A minibinder against a barnase inhibitor

The starting design is a 70-residue minibinder that lays its first strand along a strand of the target, a barnase inhibitor from Betaproteobacteria, while its fifth strand and its helix rest on a neighbouring target helix. All structures and binding effects here are computed, and none has been measured.

Target: MKTVTLDGAAVKDEPSFHAECQRVFGFPTFYGGNMSAWVDCMGYLDEPDAGMSAVSVQLGEILVLEVKSADAFKSAAPSLWLAFLECVAFVNWRRVEAGARPILAVSAYA

Starting design: GNSSRPVYLIIVLKGNILVVDIYTLEDGELVYEETVEYDIEEMEEEEIEVEGFTFSKKNLKKLAAKFNRR

The two are predicted to dock like this:
């Protein structure tokens, strides 16, 4: 089990959310800064040779995505918080659709 | 649920079904607790809450449609 922590207090809008994720995961410099790009990057967490994230997991390993200061995130960007959770769900679905296991677990605290 | 320890959610959107597997952490291992499922098309409320995590019917439908072709 590997854990990555997002700073919810750093998130004010879509650009700052994508900047925080790019910082934490080490997305490539051509990262598009949108949810489609985010979902694509997450789909390669167990394929480090693809170069979509500096953070990787082994085959069958779960990445725990922790959000600290989650109340700050929810207060500053409530629609984005919801979109984030739904994108997590979609990433896991793409894995299951391909016959693999889910790859993301989420935990959040204030 | 009413838990005094952190929970960990594995959230999957399977077509129109939101599936949430709920875990706790014990001795460095995830321990399964419960699975809850919601049919997005049959949701009567615009938002649901699972272990303090809120999901929007509208956003779930929008996301499923947006990523249909990927």
């Amino acid at each position: 089990m590997k854990t990555v922590t997002l700073d919810g207090a750093a998130v004010k809008d879509e650009p700052s959310f994508h900047a925080e994720c790019q910082r934490v995961f080490g997305f490539p410099t051509f990262y598009g800064g949108n949810m489609s790009a985010w979902v694509d990057c997450m789909g390669y967490l167990d394929e480090p040779d693809a170069g979509m994230s500096a953070v990787s997991v082994q085959l069958g390993e779960i990445l725990v995505l922790e959000v600290k200061s989650a109340d700050a995130f929810k207060s500053a960007a409530p629609s984005l918080w919801l979109a984030f959770l739904e994108c997590v769900a979609f990433v896991n679905w793409r894995r299951v659709e391909a016959g693999a296991r889910p790859i993301l677990a989420v935990s959040a605290y204030a | 649920g009413n838990s005094s320890r952190p929970v960990y959610l594995i959230i999957v959107l399977k077509g129109n079904i939101l599936v949430v597997d709920i875990y706790t952490l014990e001795d460095g291992e995830l321990v399964y607790e419960e699975t809850v499922e919601y049919d997005i098309e049959e949701m009567e409320e615009e938002e649901i809450e699972v272990e303090g995590f809120t999901f929007s019917k509208k956003n779930l439908k929008k996301l499923a449609a947006k990523f249909n072709r990927r």

Binder L9 pairs backbone to backbone with target V106, and binder I11 packs on target A89 and V106. Binder F53 sits among target W81, L85 and V106 to A108, while the binder helix covers target E86 and F90. Each mutant is built on the working design, the best so far, and compared with it.

The first mutant, F67Y, is predicted to come out about level. This helix residue keeps its packing on target F90, gains a hydrogen bond to that residue's backbone and reaches target W93. The extra contacts bring no clear benefit, and the change is set aside.

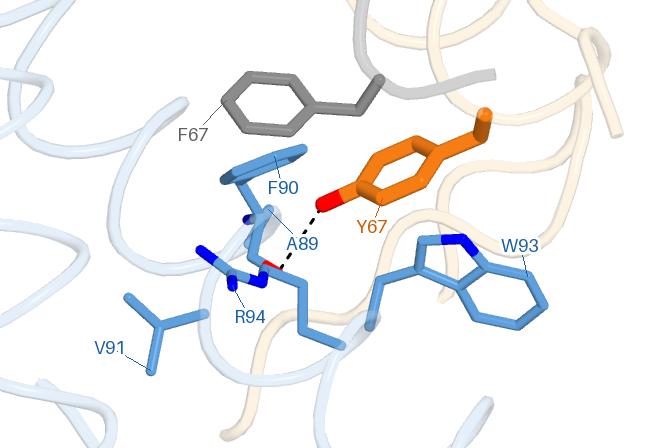
F67Y near target F90 and W93, with the old binder laid onto the new pose, the old side chain gray, the new one orange and target residues blue. In every panel, a dashed line is a polar contact in that particular model; a bond that most other predictions lack is treated as absent in the text.

Predicted affinity following I11Y is higher. The tyrosine keeps isoleucine's contacts with target A89, V106 and N92, adds packing on L85 and V88, and hydrogen-bonds to the L85 backbone. A long ring with a polar tip seems to suit this space between target helix and strand, although binder K14 and F55 lose contacts. Y11 joins the working design.

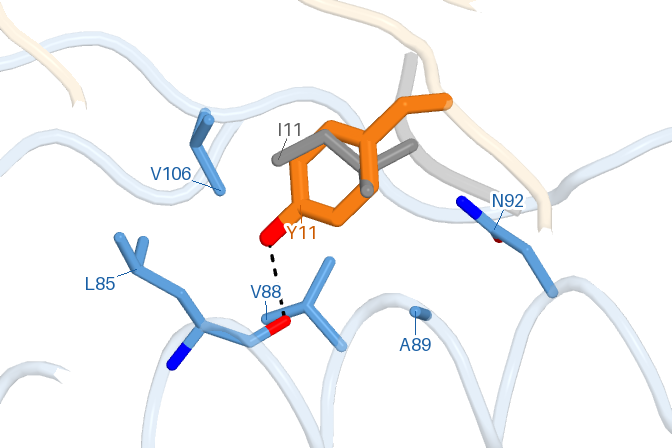
I11Y among target L85, V88, A89, N92 and V106.

With L25Q, F53Q and N59R, modelled recognition is far poorer. Binder Q25 still touches target M1, and R59 forms a salt bridge with target E86. But Q53 keeps only target L85 from the phenylalanine's broad patch, and binder Y11 loses its bond to L85. Taking a ring off a hydrophobic surface is the likeliest cost, though it is not isolated.

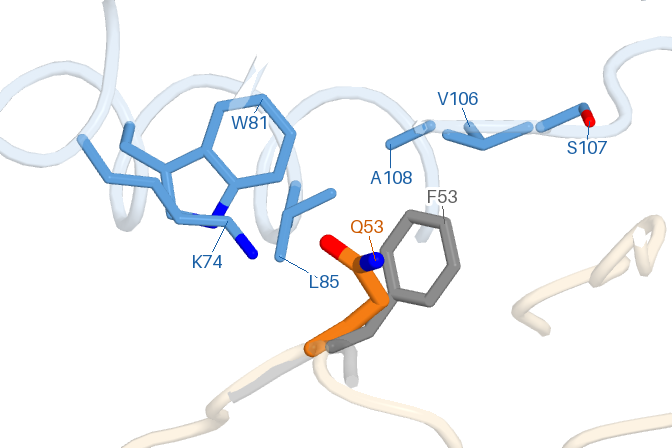
F53Q beside target W81, L85 and V106 to A108.

P6Q with F67Y is predicted to bind better. In the binder's opening loop, proline only grazed target S107, whereas glutamine hydrogen-bonds to it and packs on target Y109. Binder Y67 again bonds to the target F90 backbone. Its earlier neutral showing points toward Q6, but on a different background. Both changes are kept.

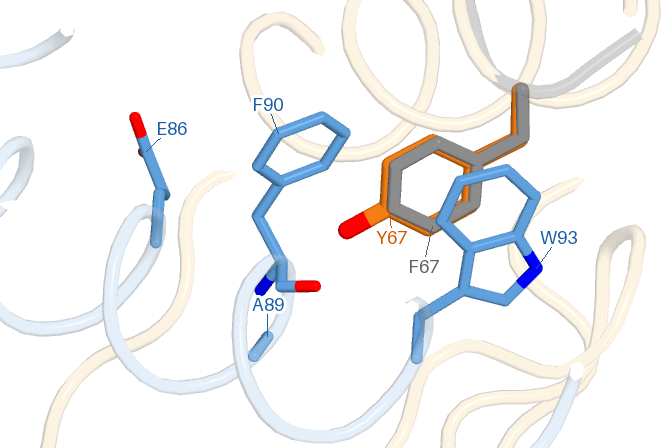
F67Y with target E86, A89, F90 and W93.

A mutant with Y11I, V12I and K66L should come out behind. Binder position 11 gives up target L85 and V88, I12 trades target N92 for P102, and L66 loses lysine's faint touch on target F90. The reversal of the earlier tyrosine gain is the natural suspect.

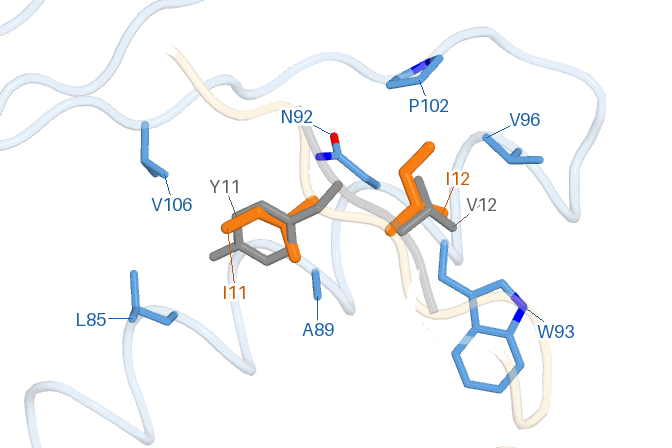
Y11I and V12I near target L85, A89, N92, W93 and P102.

Computed affinity following L63P and R70F is essentially unchanged. Proline abandons leucine's packing on target E86 and F90, while binder Y67 picks up E86 and releases W93. Binder F70 finds target S36, where arginine had no stable partner. Proline usually disrupts a helix, so gains may be masking losses. Neither change is kept.

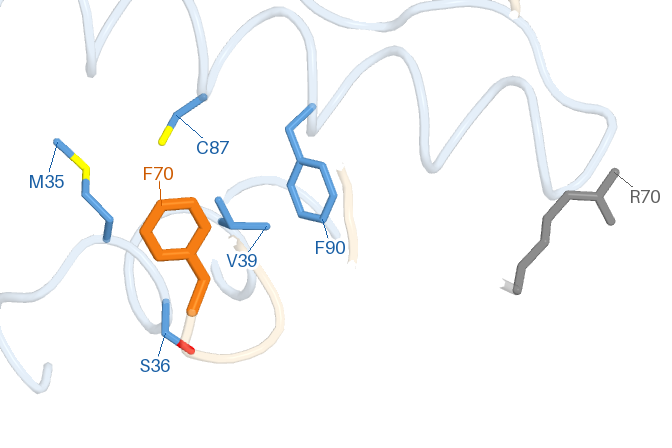
R70F near target M35, S36 and F90, with the old binder laid onto the new pose.

In the V12I mutant, predicted recognition is intact. The longer side chain stays on target W93 and exchanges N92 for V96, apparently an even trade. That makes it a less likely cause of the earlier setback with Y11I and K66L. Valine stays.

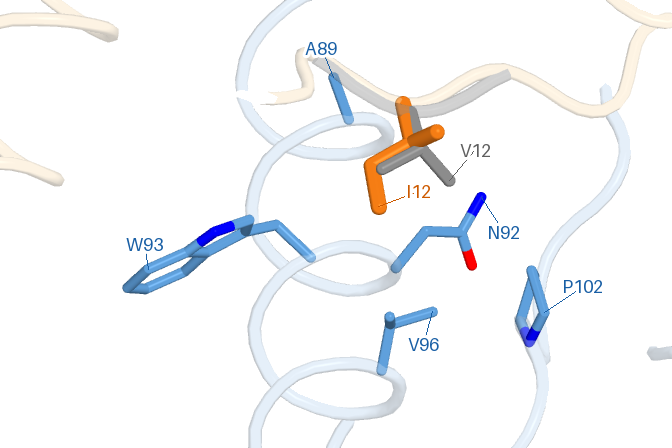
V12I beside target N92, W93 and V96.

T54Y probably binds about the same. Threonine in the binder's fifth strand packed on target L82, but the tyrosine merely brushes L82 and L85. The ring seems to find nowhere to settle, and is not adopted.

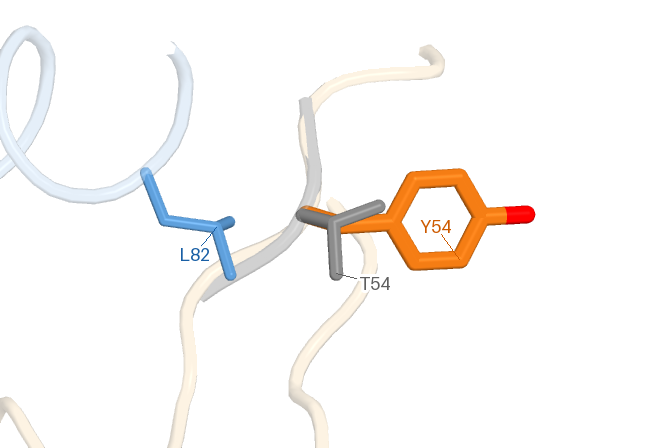
T54Y next to target L82.

V12L, too, should come out level. Leucine retains target N92 and W93 and adds V96. This position appears content with any of the branched hydrophobic residues tried, so the working design stands.

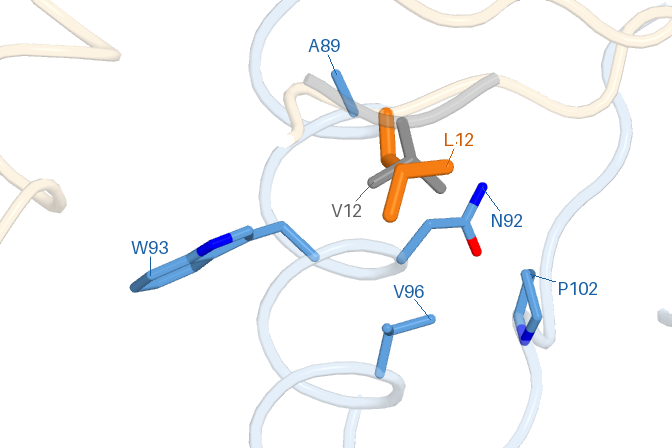
V12L against target N92, W93 and V96.

Predicted affinity following L9M is lower. The backbone bond to target V106 survives, so the contacts do not explain the loss. Leucine may be better at supporting the binder strand in its pairing position.

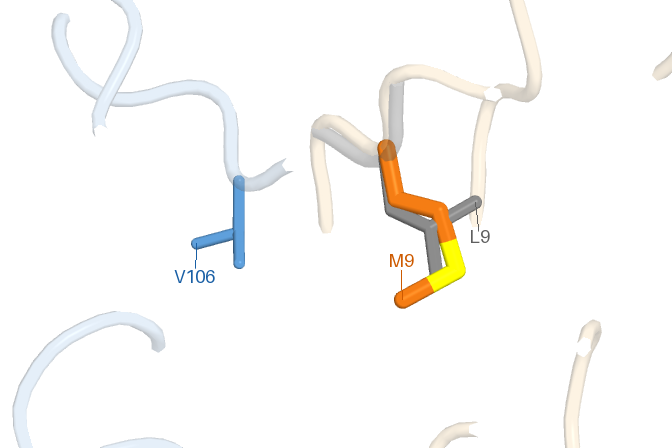
L9M beside target V106.

In the L9N mutant, modelled recognition is far poorer. The pairing with target V106 disappears, leaving glancing contact with L104 and A105, and binder Y11 comes away from target L85. Asparagine is polar and a poor strand former, which fits the idea that leucine steadies this stretch.

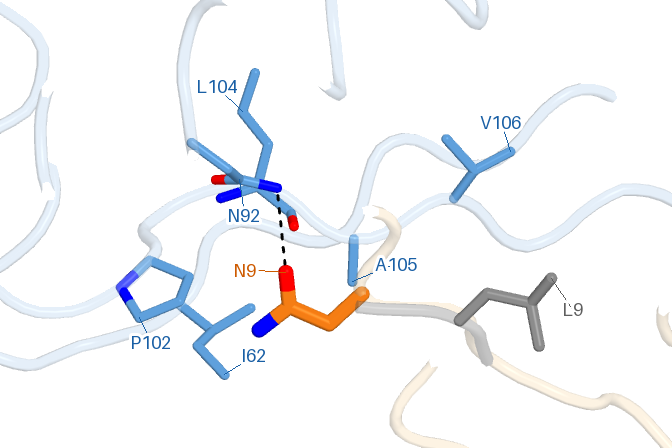
L9N near target L104, A105 and V106.

G28M with L63K probably binds about the same. Binder position 28 hardly reaches target M1 in either form. Lysine at 63 keeps target E86 but loses F90, while binder K14 and F55 regain their packing. As with proline, giving up L63 has no evident net cost, and neither change is kept.

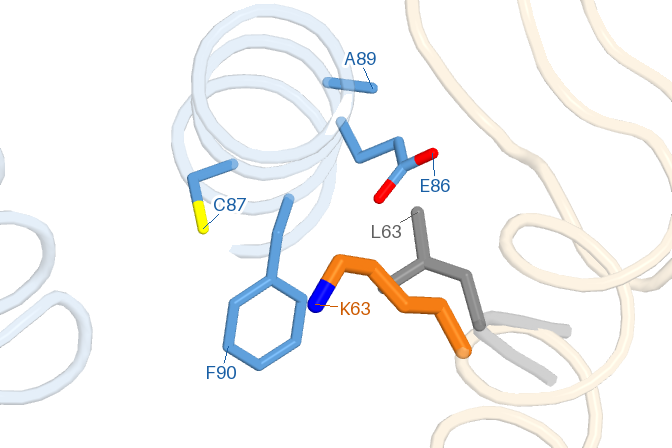
L63K with target E86, A89 and F90.

The combination of Y11S, V12I and T54V is expected to fall far behind. Serine only skims the target helix that tyrosine gripped, although binder I12 and V54 still meet target W93 and L82. The pose shifts, and binder Y8 now pairs with target V106. Since V12I alone was neutral, the lost ring probably matters most, though T54V is not separated from it.

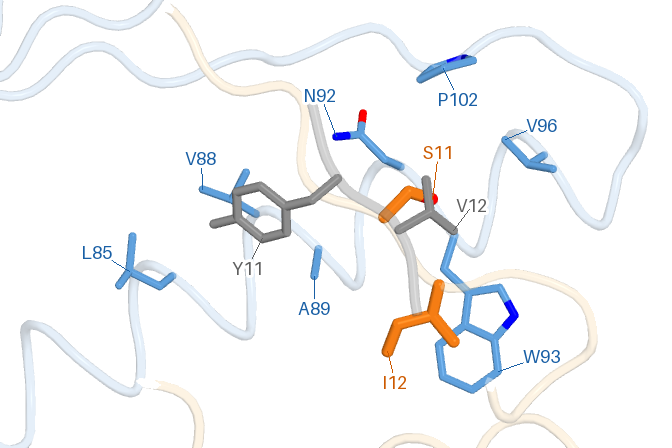
Y11S and V12I near target L85, V88, A89, N92 and W93.

Computed affinity following L13M, L30I and Y67R is lower. Binder position 13 still just brushes target W93, and I30 stays on target M1, though binder L25 leaves it. R67 keeps W93 but loses both the packing and the hydrogen bond at target F90. A charged side chain may cover this aromatic patch poorly, but the blame could be shared.

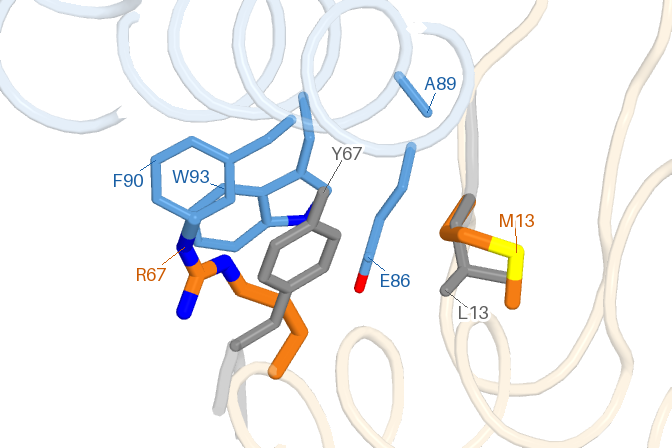
Y67R and L13M near target F90 and W93.

In the Y11L mutant, predicted recognition is poorer. Like isoleucine, leucine holds target A89, V106 and N92 but misses L85 and V88. This single change suggests that hydrophobicity is not enough here, and that tyrosine's reach, its hydroxyl or both are what count.

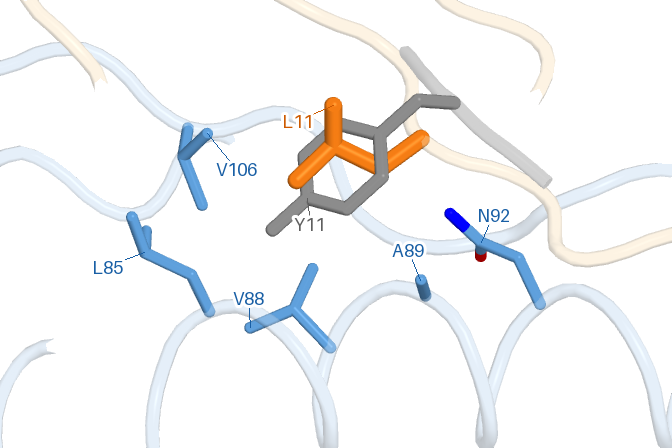
Y11L among target L85, V88, A89 and V106.

E47T, G52N and Y67I together are predicted to bind better. Binder position 47 stays clear of the target. Glycine 52 barely met target K74, whereas asparagine hydrogen-bonds to the target A108 backbone. I67 packs on target F90 and W93 without tyrosine's hydrogen bond, and binder F55 and S56 gain packing on target L85 and L82. The new loop bond is a plausible contributor, but no change is isolated. All three enter the working design.

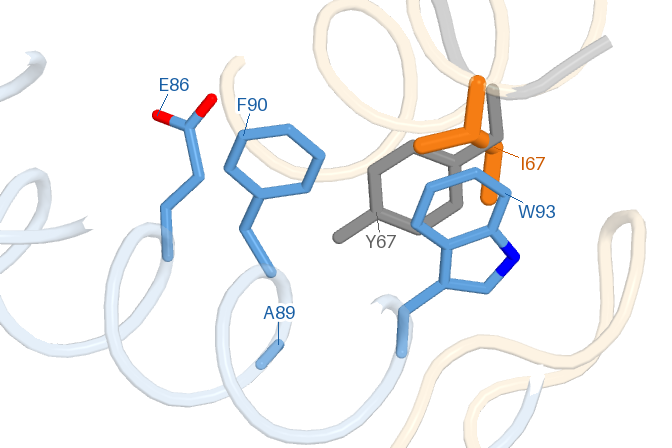
Y67I against target F90 and W93.

R70K should come out level. In the working design this terminal arginine now packs on target W93 and forms a salt bridge with E97, and lysine holds neither. Those contacts at a probably mobile chain end seem to add little. Arginine stays.

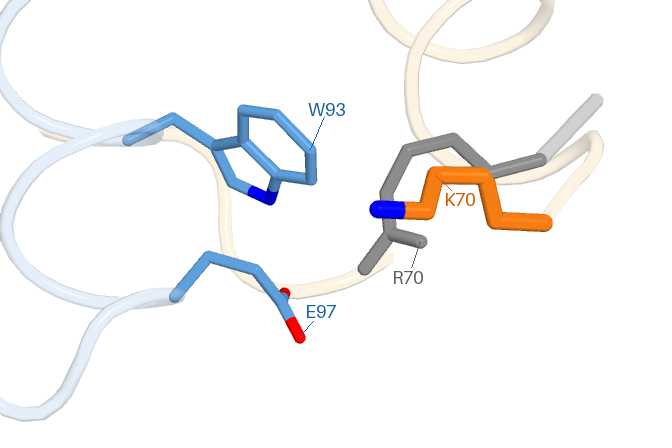
R70K near target W93 and E97.

Predicted affinity following Y8E and F53W is lower. Glutamate hydrogen-bonds to target S107 but loses tyrosine's packing on V64. Tryptophan touches the same residues as phenylalanine, yet binder V7 and N52 lose their bonds to target S107 and A108. The larger ring may crowd the site, or the lost V64 packing may be responsible.

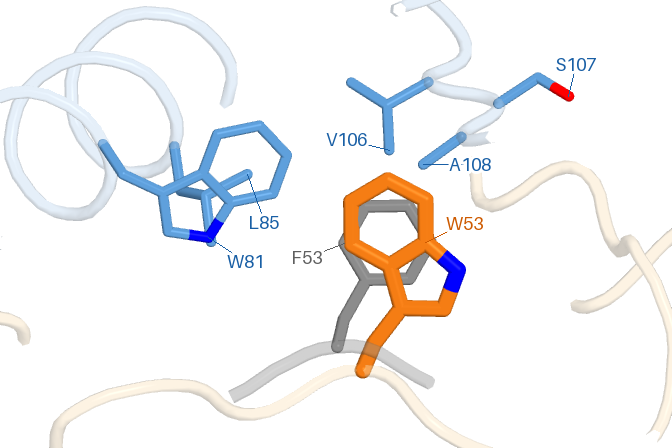
F53W among target W81, L85 and V106 to A108.

The best design overall carries P6Q, I11Y, E47T, G52N and F67I. It is predicted to bind far better than the start, with a confidently modelled interface.

Final design: GNSSRQVYLIYVLKGNILVVDIYTLEDGELVYEETVEYDIEEMEEETIEVENFTFSKKNLKKLAAKINRR

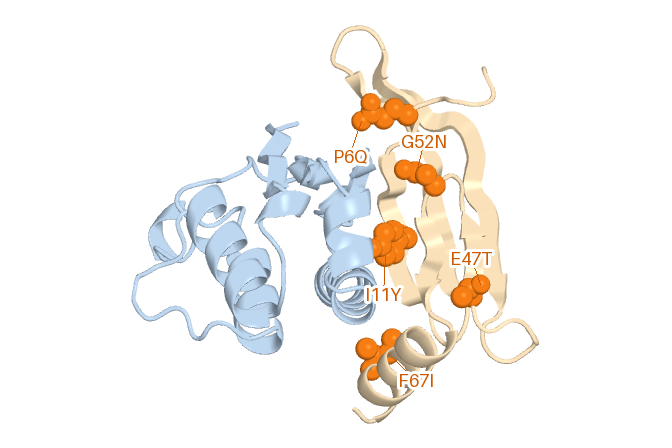
The whole final complex, with the target pale blue, the binder pale orange and side chains that differ from the start as orange spheres.

The predictions favor a binder that pairs its strand with target V106 and fills the hydrophobic space beside it. That means leucine at binder position 9, and tyrosine at 11 reaching the target L85 backbone. They also favor keeping Y8 on target V64 and F53 between target W81 and V106, though those were changed only in combination. Polar amides at binder 6 and 52, bonding to target S107 and A108, both arrived in improved designs. Target F90 and W93 accept an uncharged, largely hydrophobic residue at binder 67, while binder positions 12, 54, 63 and 70 look tolerant. The changes to avoid are smaller residues at 11, methionine and especially asparagine at 9 and, less certainly, glutamine or tryptophan at 53 and charge at 8 or 67.